Antibody Fv variants against a bacterial DUF1771 domain-containing protein

The Fv covers a helical surface of a bacterial DUF1771 domain-containing protein, where exposed tryptophan, phenylalanine and leucine side chains lie among arginines and glutamates. All structures and effects on binding described here come from calculation rather than experiment.

Target sequence: MNQDTIHQLHREAARQHELAAHSHRTASEHNEKGDNPAGNWHMQRAQEFSDRAYELAKEAHNKSGQIESL

Starting Fv: VH: QVQLVQSGAEVKKPGSSVKVSCKASGYTFTRRFMHWVRQAPGQGLEWMGEIVLNNGDTYYNQRFKGRVTITADESTSTAYMELSSLRSEDTAVYYCARPGFYLTTPMAIWGQGTLVTVSS VL: DIVMTQTPLSLSVTPGQPASISCRSSQSLPEIEGIYLLHWYLQKPGQSPQLLIYEASKRASGVPDRFSGSGSGTDFTLKISRVEAEDVGVYYCMQDYEEHITFGQGTKLEIK

A model of the two together, with the target as the first chain:
């Protein structure tokens, strides 16, 4: 029951981290081309995805603690 | 609960400027992007630009570059959009929008819109 | 800029029948670990837009399961399995993969 939800939260957190990694690579490509405004934009997007992943990981952790304490 | 409350409707003459405010209220932290989107009567949504609320970085739709200035006051959680050299085709409802509070979903929270009418 | 093109621009649906709205991007949107940065909004009459579907296929909070999204590359679809009166409004797709965020031109859904 809560195991399926915890599993899904971890999977989604992983996907958001992968979005962050992609955004950093895209930022690097733009910076190499000298398009620093686009590079900065993709860096800000990477931080947004990392924030999503962090919140999902926190929720997964909290739910794991709830199962253990039952 | 996060709400975005915009300033009231305005009537402007061609060639003037308008500055619309957008205040975040509730239990929201100002963290990431605040977007501005406009909608002319009977038409679709057009992204104008955005600001990163905590450091002031701005990104603009090139169609508006030079006429649009987006600013923010982090201490009051208020963003502003100023459009200069107004024309009749700038008559529109102007929206602010931001990512969602909990999961940072894209443009999930919208202001009520501000009608700006440009007429002679 | 990535241009988003919706079809149809208008559709009239009998309550209880399905509806399908297409959104085509001028450039292929990358698949990032199963995710596309393509989103759907509904603007009900007299209201601000509201998020329906994000990342091509995920329902936003409170959105009924009769709404679904799918697609890849340049072709994305919003489906409503059984249209209800409250679904009336204009539907927009939006991409935020690149700095210059763009919306589709909108699809007006009406009940006939």
């Amino acid at each position: 029951m809560n195991q399926d939800t915890i599993h899904q939260l971890h999977r989604e957190a992983a996907r958001q981290h992968e979005l962050a990694a992609h955004s950093h690579r895209t930022a690097s490509e733009h910076n190499e081309k000298g398009d620093n405004p686009a590079g900065n934009w993709h860096m800000q997007r990477a931080q947004e995805f990392s924030d999503r992943a962090y919140e999902l990981a926190k929720e997964a952790h909290n739910k794991s603690g709830q199962i253990e304490s039952l | 609960q996060v709400q975005l409350v915009q300033s009231g409707a305005e009537v402007k003459k061609p060639g003037s400027s308008v500055k619309v405010s957008c205040k975040a209220s509730g239990y929201t932290f100002t963290r990431r992007f605040m977007h501005w989107v406009r909608q002319a009567p009977g038409q679709g949504l057009e992204w104008m630009g955005e600001i990163v609320l905590n450091n002031g970085d701005t990104y603009y739709n090139q169609r508006f570059k030079g006429r649009v200035t987006i600013t923010a006051d982090e201490s009051t959680s208020t963003a502003y959009m100023e459009l200069s050299s107004l024309r009749s085709e700038d008559t529109a409802v102007y929206y602010c929008a931001r990512p969602g509070f909990y999961l940072t979903t894209p443009m999930a929270i919208w202001g009520q819109g501000t009608l700006v009418t440009v007429s002679s | 800029d990535i241009v988003m093109t919706q079809t149809p621009l208008s559709l009239s649906v009998t309550p209880g029948q399905p509806a399908s709205i297409s959104c085509r991007s001028s450039q292929s949107l990358p698949e990032i670990e199963g995710i596309y940065l393509l989103h759907w909004y509904l603007q009900k009459p007299g209201q601000s837009p509201q998020l329906l579907i994000y990342e091509a296929s995920k329902r936003a909070s409170g959105v009924p399961d009769r709404f679904s999204g799918s697609g890849s590359g340049t072709d994305f679809t919003l489906k409503i399995s059984r249209v209800e009166a409250e679904d009336v409004g204009v539907y927009y797709c939006m991409q935020d993969y690149e700095e210059h965020i763009t919306f589709g031109q909108g699809t007006k859904l009406e009940i006939k």

Numbering is sequential along each chain. HC and LC mark the binder's heavy and light chains, and unprefixed residues belong to the target. Each variant is compared with the parent sequence, meaning the best design up to that point.

1. LC p.Leu37Phe/p.Asp96Trp is predicted to boost binding. In CDR-L1, LC Leu37 touches only Phe49, whereas the larger phenylalanine also reaches Leu19. In CDR-L3, LC Trp96 gives up the aspartate's salt bridge to Arg45 but keeps the backbone hydrogen bond and lies against Trp41 and Arg45. Added nonpolar contact plausibly outweighs the lost ion pair, and both substitutions enter the parent sequence.

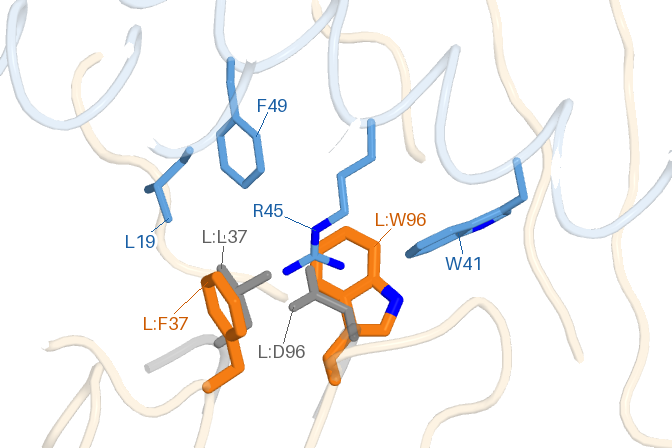
LC p.Leu37Phe/p.Asp96Trp beside Leu19, Trp41, Arg45 and Phe49, with old side chains gray, new ones orange and target residues blue. The close-ups each come from a single predicted structure, whose polar contacts are dashed; the description keeps to bonds found in a majority of the models.

2. HC p.Tyr59Arg/LC p.Ile35Gly is expected to reduce affinity. In CDR-H2, HC Arg59 still rests on Trp41 but lacks the tyrosine's hydrogen bond to that residue's backbone. Glycine removes the contacts of LC Ile35, in CDR-L1, with Arg15 and Leu19, and LC Phe37 slips off Phe49. Either substitution could be responsible, and neither is kept.

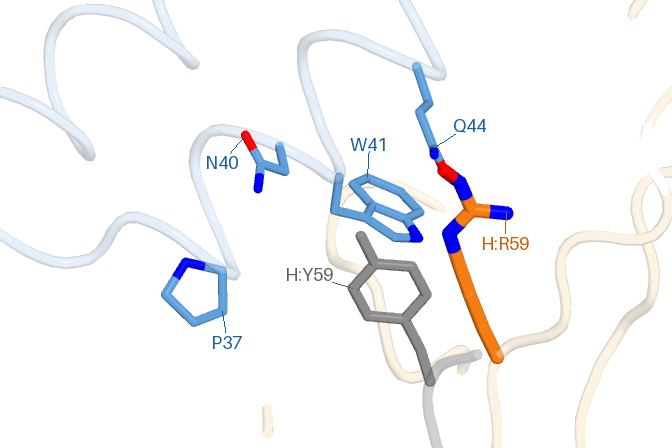
HC p.Tyr59Arg with target Pro37, Asn40, Trp41 and Gln44.

3. The calculation disfavors HC p.Arg32Lys/LC p.Phe37Asn. HC Arg32, in CDR-H1, lies against Gln47 and Glu48 and forms salt bridges with Glu48 and Asp51. Lysine keeps the charge yet only grazes Glu48, suggesting that the broad guanidinium group is what spans the two carboxylates. Meanwhile the small, polar LC Asn37 loses hold of Leu19 and Phe49.

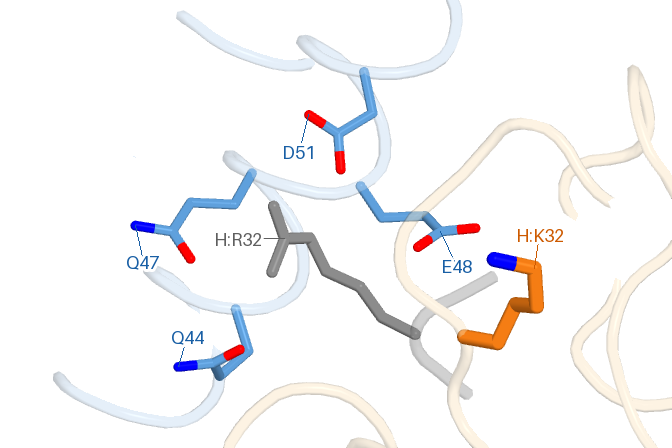
HC p.Arg32Lys with target Gln44, Gln47, Glu48 and Asp51.

4. HC p.Arg32Asn/LC p.Phe37Asn is predicted to diminish binding sharply. LC Asn37 again finds no stable partner, while HC Asn32 abandons the acidic pair and merely brushes Arg52. HC Phe33 also leaves Trp41 and Gln44. Only HC position 32 differs from the previous variant, so a long, positive side chain appears to suit it better than a short, neutral one.

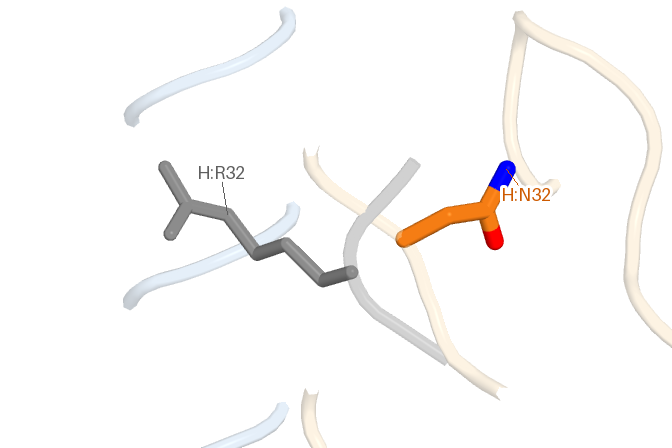
HC p.Arg32Asn, with the parent binder superimposed on the new pose.

5. HC p.Tyr102Asn/LC p.Glu55Gln is strongly disfavored by the calculation. HC Tyr102, in CDR-H3, makes only glancing contact with Leu56 and Glu59, and asparagine makes none that lasts. Neutralizing LC Glu55, in CDR-L2, removes its salt bridge to Arg15. HC Arg32 also loses packing against Gln47 and Glu48, so the large penalty may reflect a wider shift of the interface.

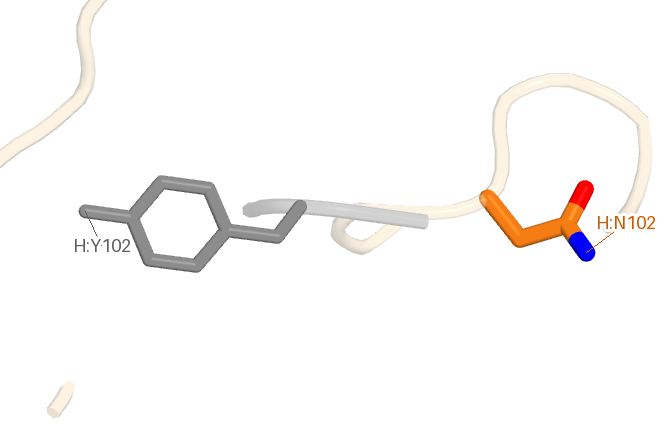
HC p.Tyr102Asn, with the parent binder overlaid on the new pose.

6. LC p.Glu33Ala/p.Trp96Gly is expected to enhance affinity. LC Glu33, in CDR-L1, presses its negative charge close to Glu18, whereas alanine sits against Glu18 and Leu19 without that repulsion. LC Gly96 surrenders most of the tryptophan's contacts, but HC Glu50 now pairs with Arg45 and HC Asp57 hydrogen-bonds to Gln44. Charge relief and these new bonds probably cover the loss, and both substitutions are carried forward.

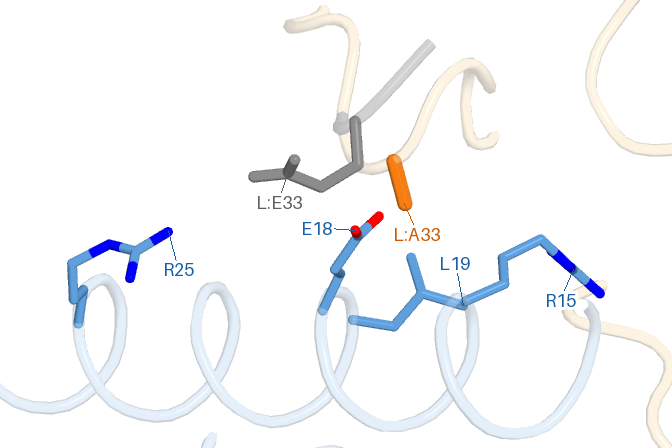
LC p.Glu33Ala with target Arg15, Glu18, Leu19 and Arg25.

7. With HC p.Tyr102Asp/LC p.Ala33Asn, binding is predicted to diminish. In the current parent sequence, HC Tyr102 lies against Arg52 and Leu56 and makes a backbone hydrogen bond to Gln16; aspartate only skims Arg15. LC Asn33 gains a hydrogen bond to Glu18 but leaves Leu19. The new bond apparently cannot repay the packing lost at the two sites.

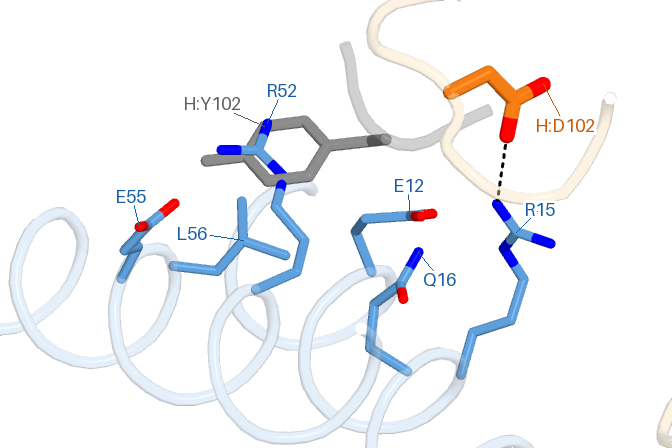
HC p.Tyr102Asp with target Glu12, Arg15, Gln16, Arg52, Glu55 and Leu56.

8. The calculation favors LC p.Gly96Asp/p.Glu99Leu. Aspartate, the starting residue at LC position 96, restores the salt bridge and backbone hydrogen bond to Arg45, which releases HC Glu50. Further along CDR-L3, LC Glu99 contacts only Trp41, while leucine covers Pro37, Ala38 and Trp41, a nonpolar patch that should prefer a hydrocarbon side chain. Both substitutions may contribute, and both join the parent sequence.

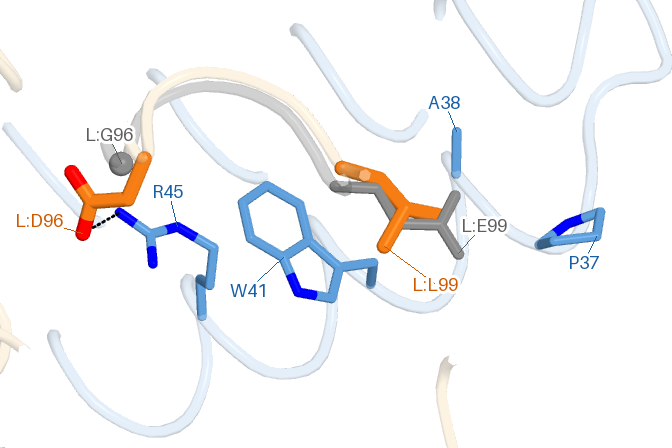
LC p.Gly96Asp/p.Glu99Leu with target Pro37, Ala38, Trp41 and Arg45.

9. HC p.Tyr102Lys/LC p.Leu99Asp is expected to reduce affinity. HC Tyr102 now rests on Glu12, Gln16 and Arg52, and lysine holds none of them. LC Asp99 loses Pro37 and puts a charge against Ala38 and Trp41, probably a poor match. Nearby, LC Asp96 loses its bonds to Arg45.

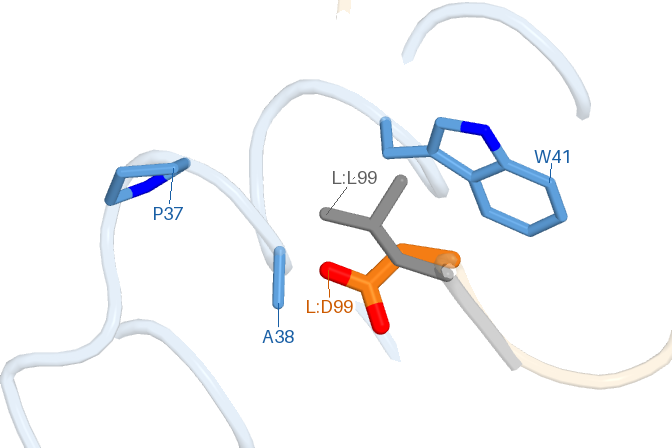
LC p.Leu99Asp with target Pro37, Ala38 and Trp41.

10. HC p.Arg31Ile/LC p.Phe37Ile is predicted to diminish binding greatly. HC Arg31, in CDR-H1, forms salt bridges with Glu48 and Glu55 despite lying near Arg52, whereas isoleucine hardly reaches Glu48. LC Ile37 loses Phe49 and retains only a trace of contact with Leu19, so hydrophobicity without the ring's reach seems insufficient. The penalty may combine electrostatic and packing losses.

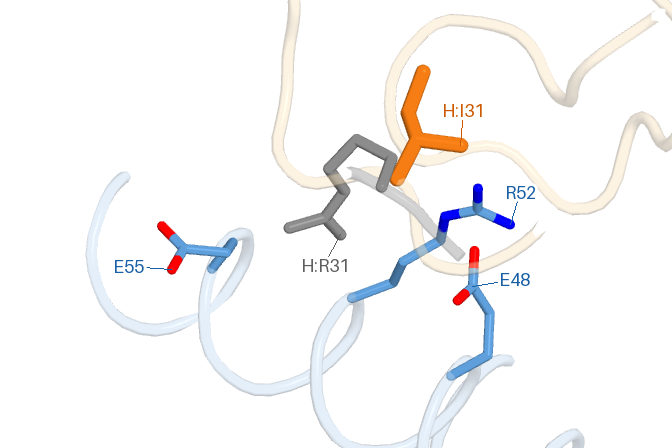
HC p.Arg31Ile with target Glu48, Arg52 and Glu55.

11. HC p.Arg32Trp/p.Leu103Phe is disfavored by the calculation. HC Trp32 forfeits the salt bridges to Glu48 and Asp51 without settling elsewhere on the target. In CDR-H3, HC Leu103 fits against Arg45, Glu48 and Phe49, and phenylalanine keeps only the latter two. Aromatic bulk seems to be no substitute for the original charge and shape.

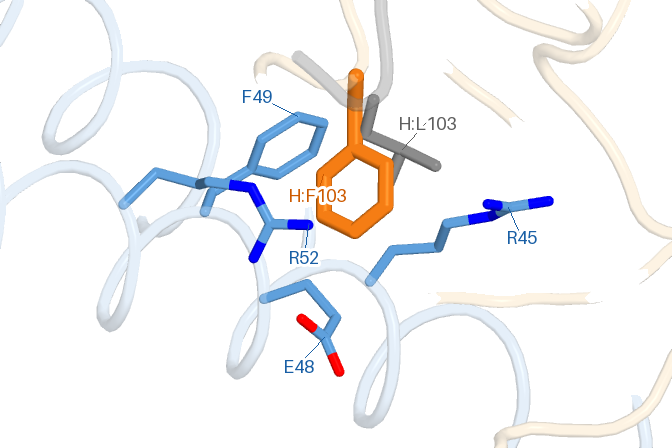
HC p.Leu103Phe with target Arg45, Glu48, Phe49 and Arg52.

12. LC p.Asp96Tyr/p.Glu98Phe is expected to reduce affinity substantially. LC Tyr96 trades the salt bridge for a hydrogen bond to Arg45 and packing against Trp41 and Arg45. LC Glu98 hydrogen-bonds to His30 and His42, which the phenylalanine ring cannot do; it just brushes Trp41. Since an aromatic residue at LC position 96 is tolerated in variant 1, the histidine bonds may be the greater loss, though this pair cannot establish that.

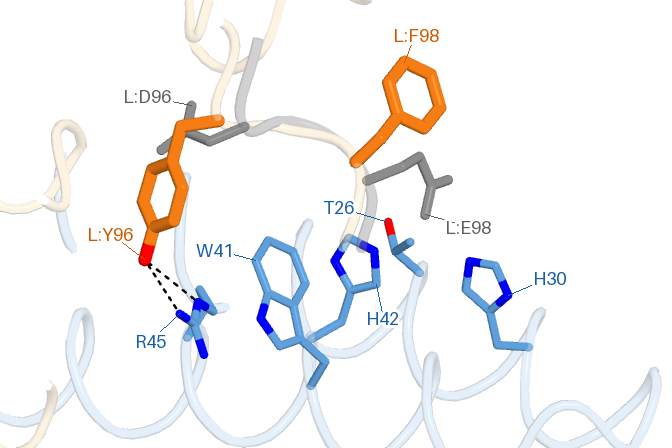
LC p.Asp96Tyr/p.Glu98Phe with target Thr26, His30, Trp41, His42 and Arg45.

13. For LC p.Ile35Asp/p.Glu98Asp, the prediction is diminished binding. LC Asp98 preserves the hydrogen bonds to both histidines. LC Asp35, however, gives up the isoleucine's contact with Leu19 and scarcely meets Arg15, making it the likelier cause. HC Arg31 also loses its salt bridge to Glu55.

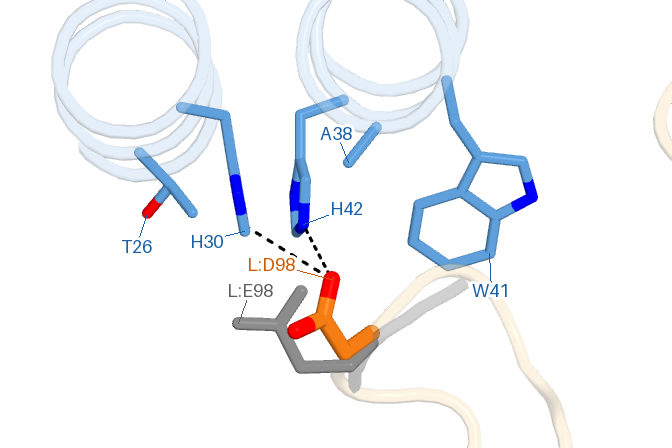
LC p.Glu98Asp with target Thr26, His30, Ala38, Trp41 and His42.

14. The calculation heavily disfavors HC p.Tyr59Asp/p.Tyr102Gly. HC Tyr59 lies across Asn40, Trp41 and Gln44 and hydrogen-bonds to the Asn40 backbone, while aspartate keeps only Trp41. HC Gly102 loses Glu12 and Gln16 and hardly touches Arg52, from which HC Phe101 also detaches. Stripping rings from two separate parts of the interface probably explains the size of the effect.

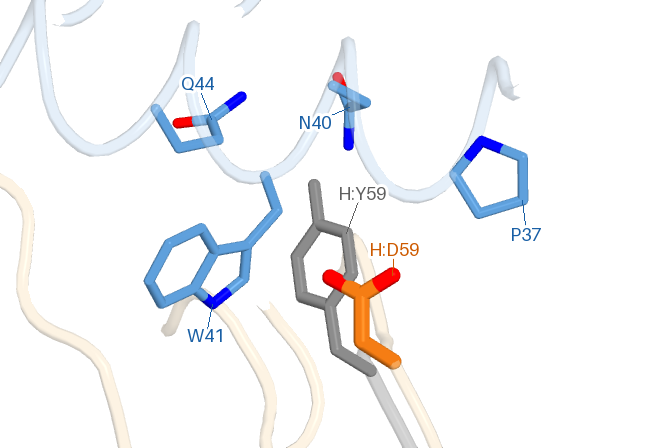
HC p.Tyr59Asp with target Pro37, Asn40, Trp41 and Gln44.

15. LC p.Glu55Ile/p.Asp96Glu is expected to reduce affinity. LC Ile55 cannot maintain the salt bridge to Arg15. LC Glu96 is still acidic but no longer engages Arg45, which turns to HC Glu50, so the extra methylene seems to misplace the carboxylate. HC Arg32 loses its pairing with Asp51 as well.

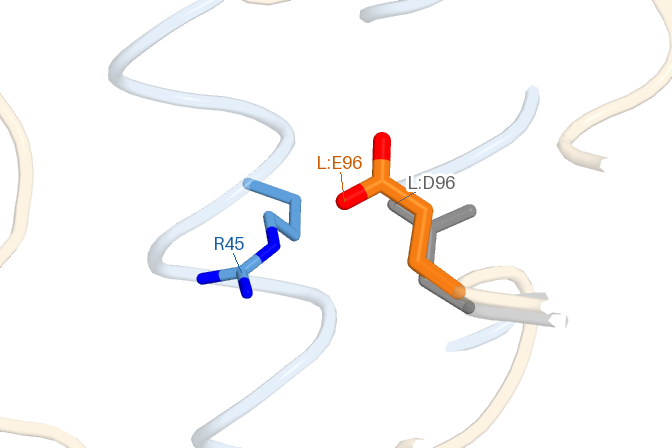
LC p.Asp96Glu with target Arg45.

16. HC p.Leu103Trp/LC p.Phe37Gln is predicted to diminish binding. HC Trp103 lies against Arg52 in place of Arg45, Glu48 and Phe49, perhaps because it is too large for the leucine's niche. LC Gln37 loses Leu19 and only grazes Phe49. Both substitutions thus thin the packing around Phe49, and the parent sequence stands.

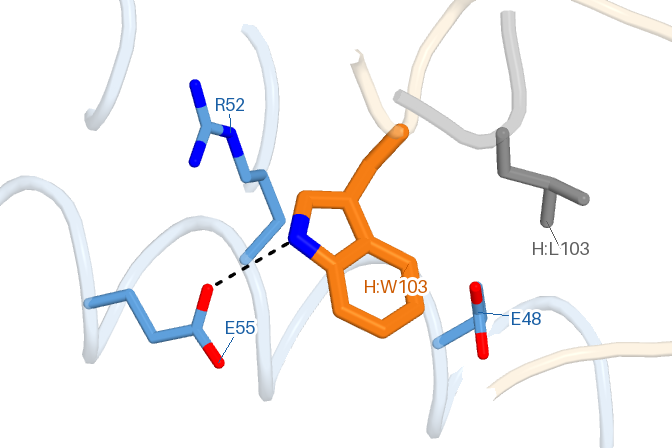
HC p.Leu103Trp with target Glu48, Arg52 and Glu55, the parent binder superimposed on the new pose.

The best design overall is variant 8, which differs from the start by LC p.Glu33Ala/p.Leu37Phe/p.Glu99Leu. It is predicted to bind far better than the starting Fv, and its interface is modelled with confidence.

Final Fv: VH: QVQLVQSGAEVKKPGSSVKVSCKASGYTFTRRFMHWVRQAPGQGLEWMGEIVLNNGDTYYNQRFKGRVTITADESTSTAYMELSSLRSEDTAVYYCARPGFYLTTPMAIWGQGTLVTVSS VL: DIVMTQTPLSLSVTPGQPASISCRSSQSLPEIAGIYFLHWYLQKPGQSPQLLIYEASKRASGVPDRFSGSGSGTDFTLKISRVEAEDVGVYYCMQDYELHITFGQGTKLEIK

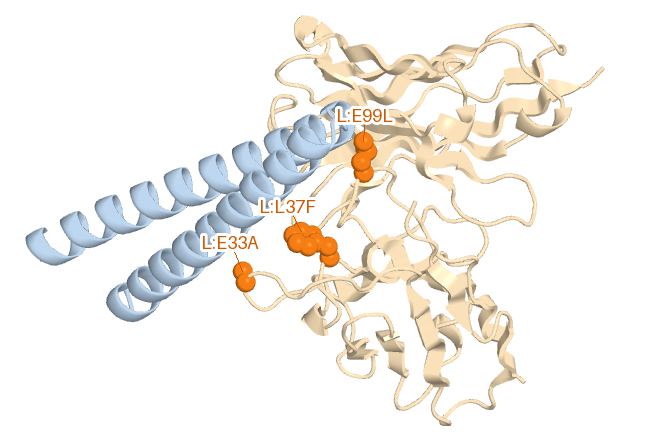
The final complex, with the target pale blue, the binder pale orange and side chains that differ from the start as orange spheres.

Because the substitutions come in pairs, preferences at single positions remain inferences. On the target's nonpolar patches, the predictions favor LC Phe37 spanning Leu19 and Phe49, LC Ile35 on Leu19, LC Leu99 over Pro37, Ala38 and Trp41, and HC Leu103 beside Phe49. They also favor keeping HC Tyr59 and HC Tyr102, and placing a small, neutral residue at LC position 33, next to Glu18.

Around that packing, they favor complementary charges: HC Arg31 and HC Arg32 facing Glu48, Asp51 and Glu55, LC Glu55 facing Arg15, and a carboxylate at LC position 98 for His30 and His42. Aspartate at LC position 96 pairs with Arg45, although tryptophan and glycine there also occur in favored variants. The predictions argue against acids beside Glu18 or on the nonpolar patches, polar or smaller replacements for the contacting rings, and bulky aromatics at HC position 103. Even swaps that preserve charge deserve caution, since the modelled salt bridges appear to depend on side-chain length and shape.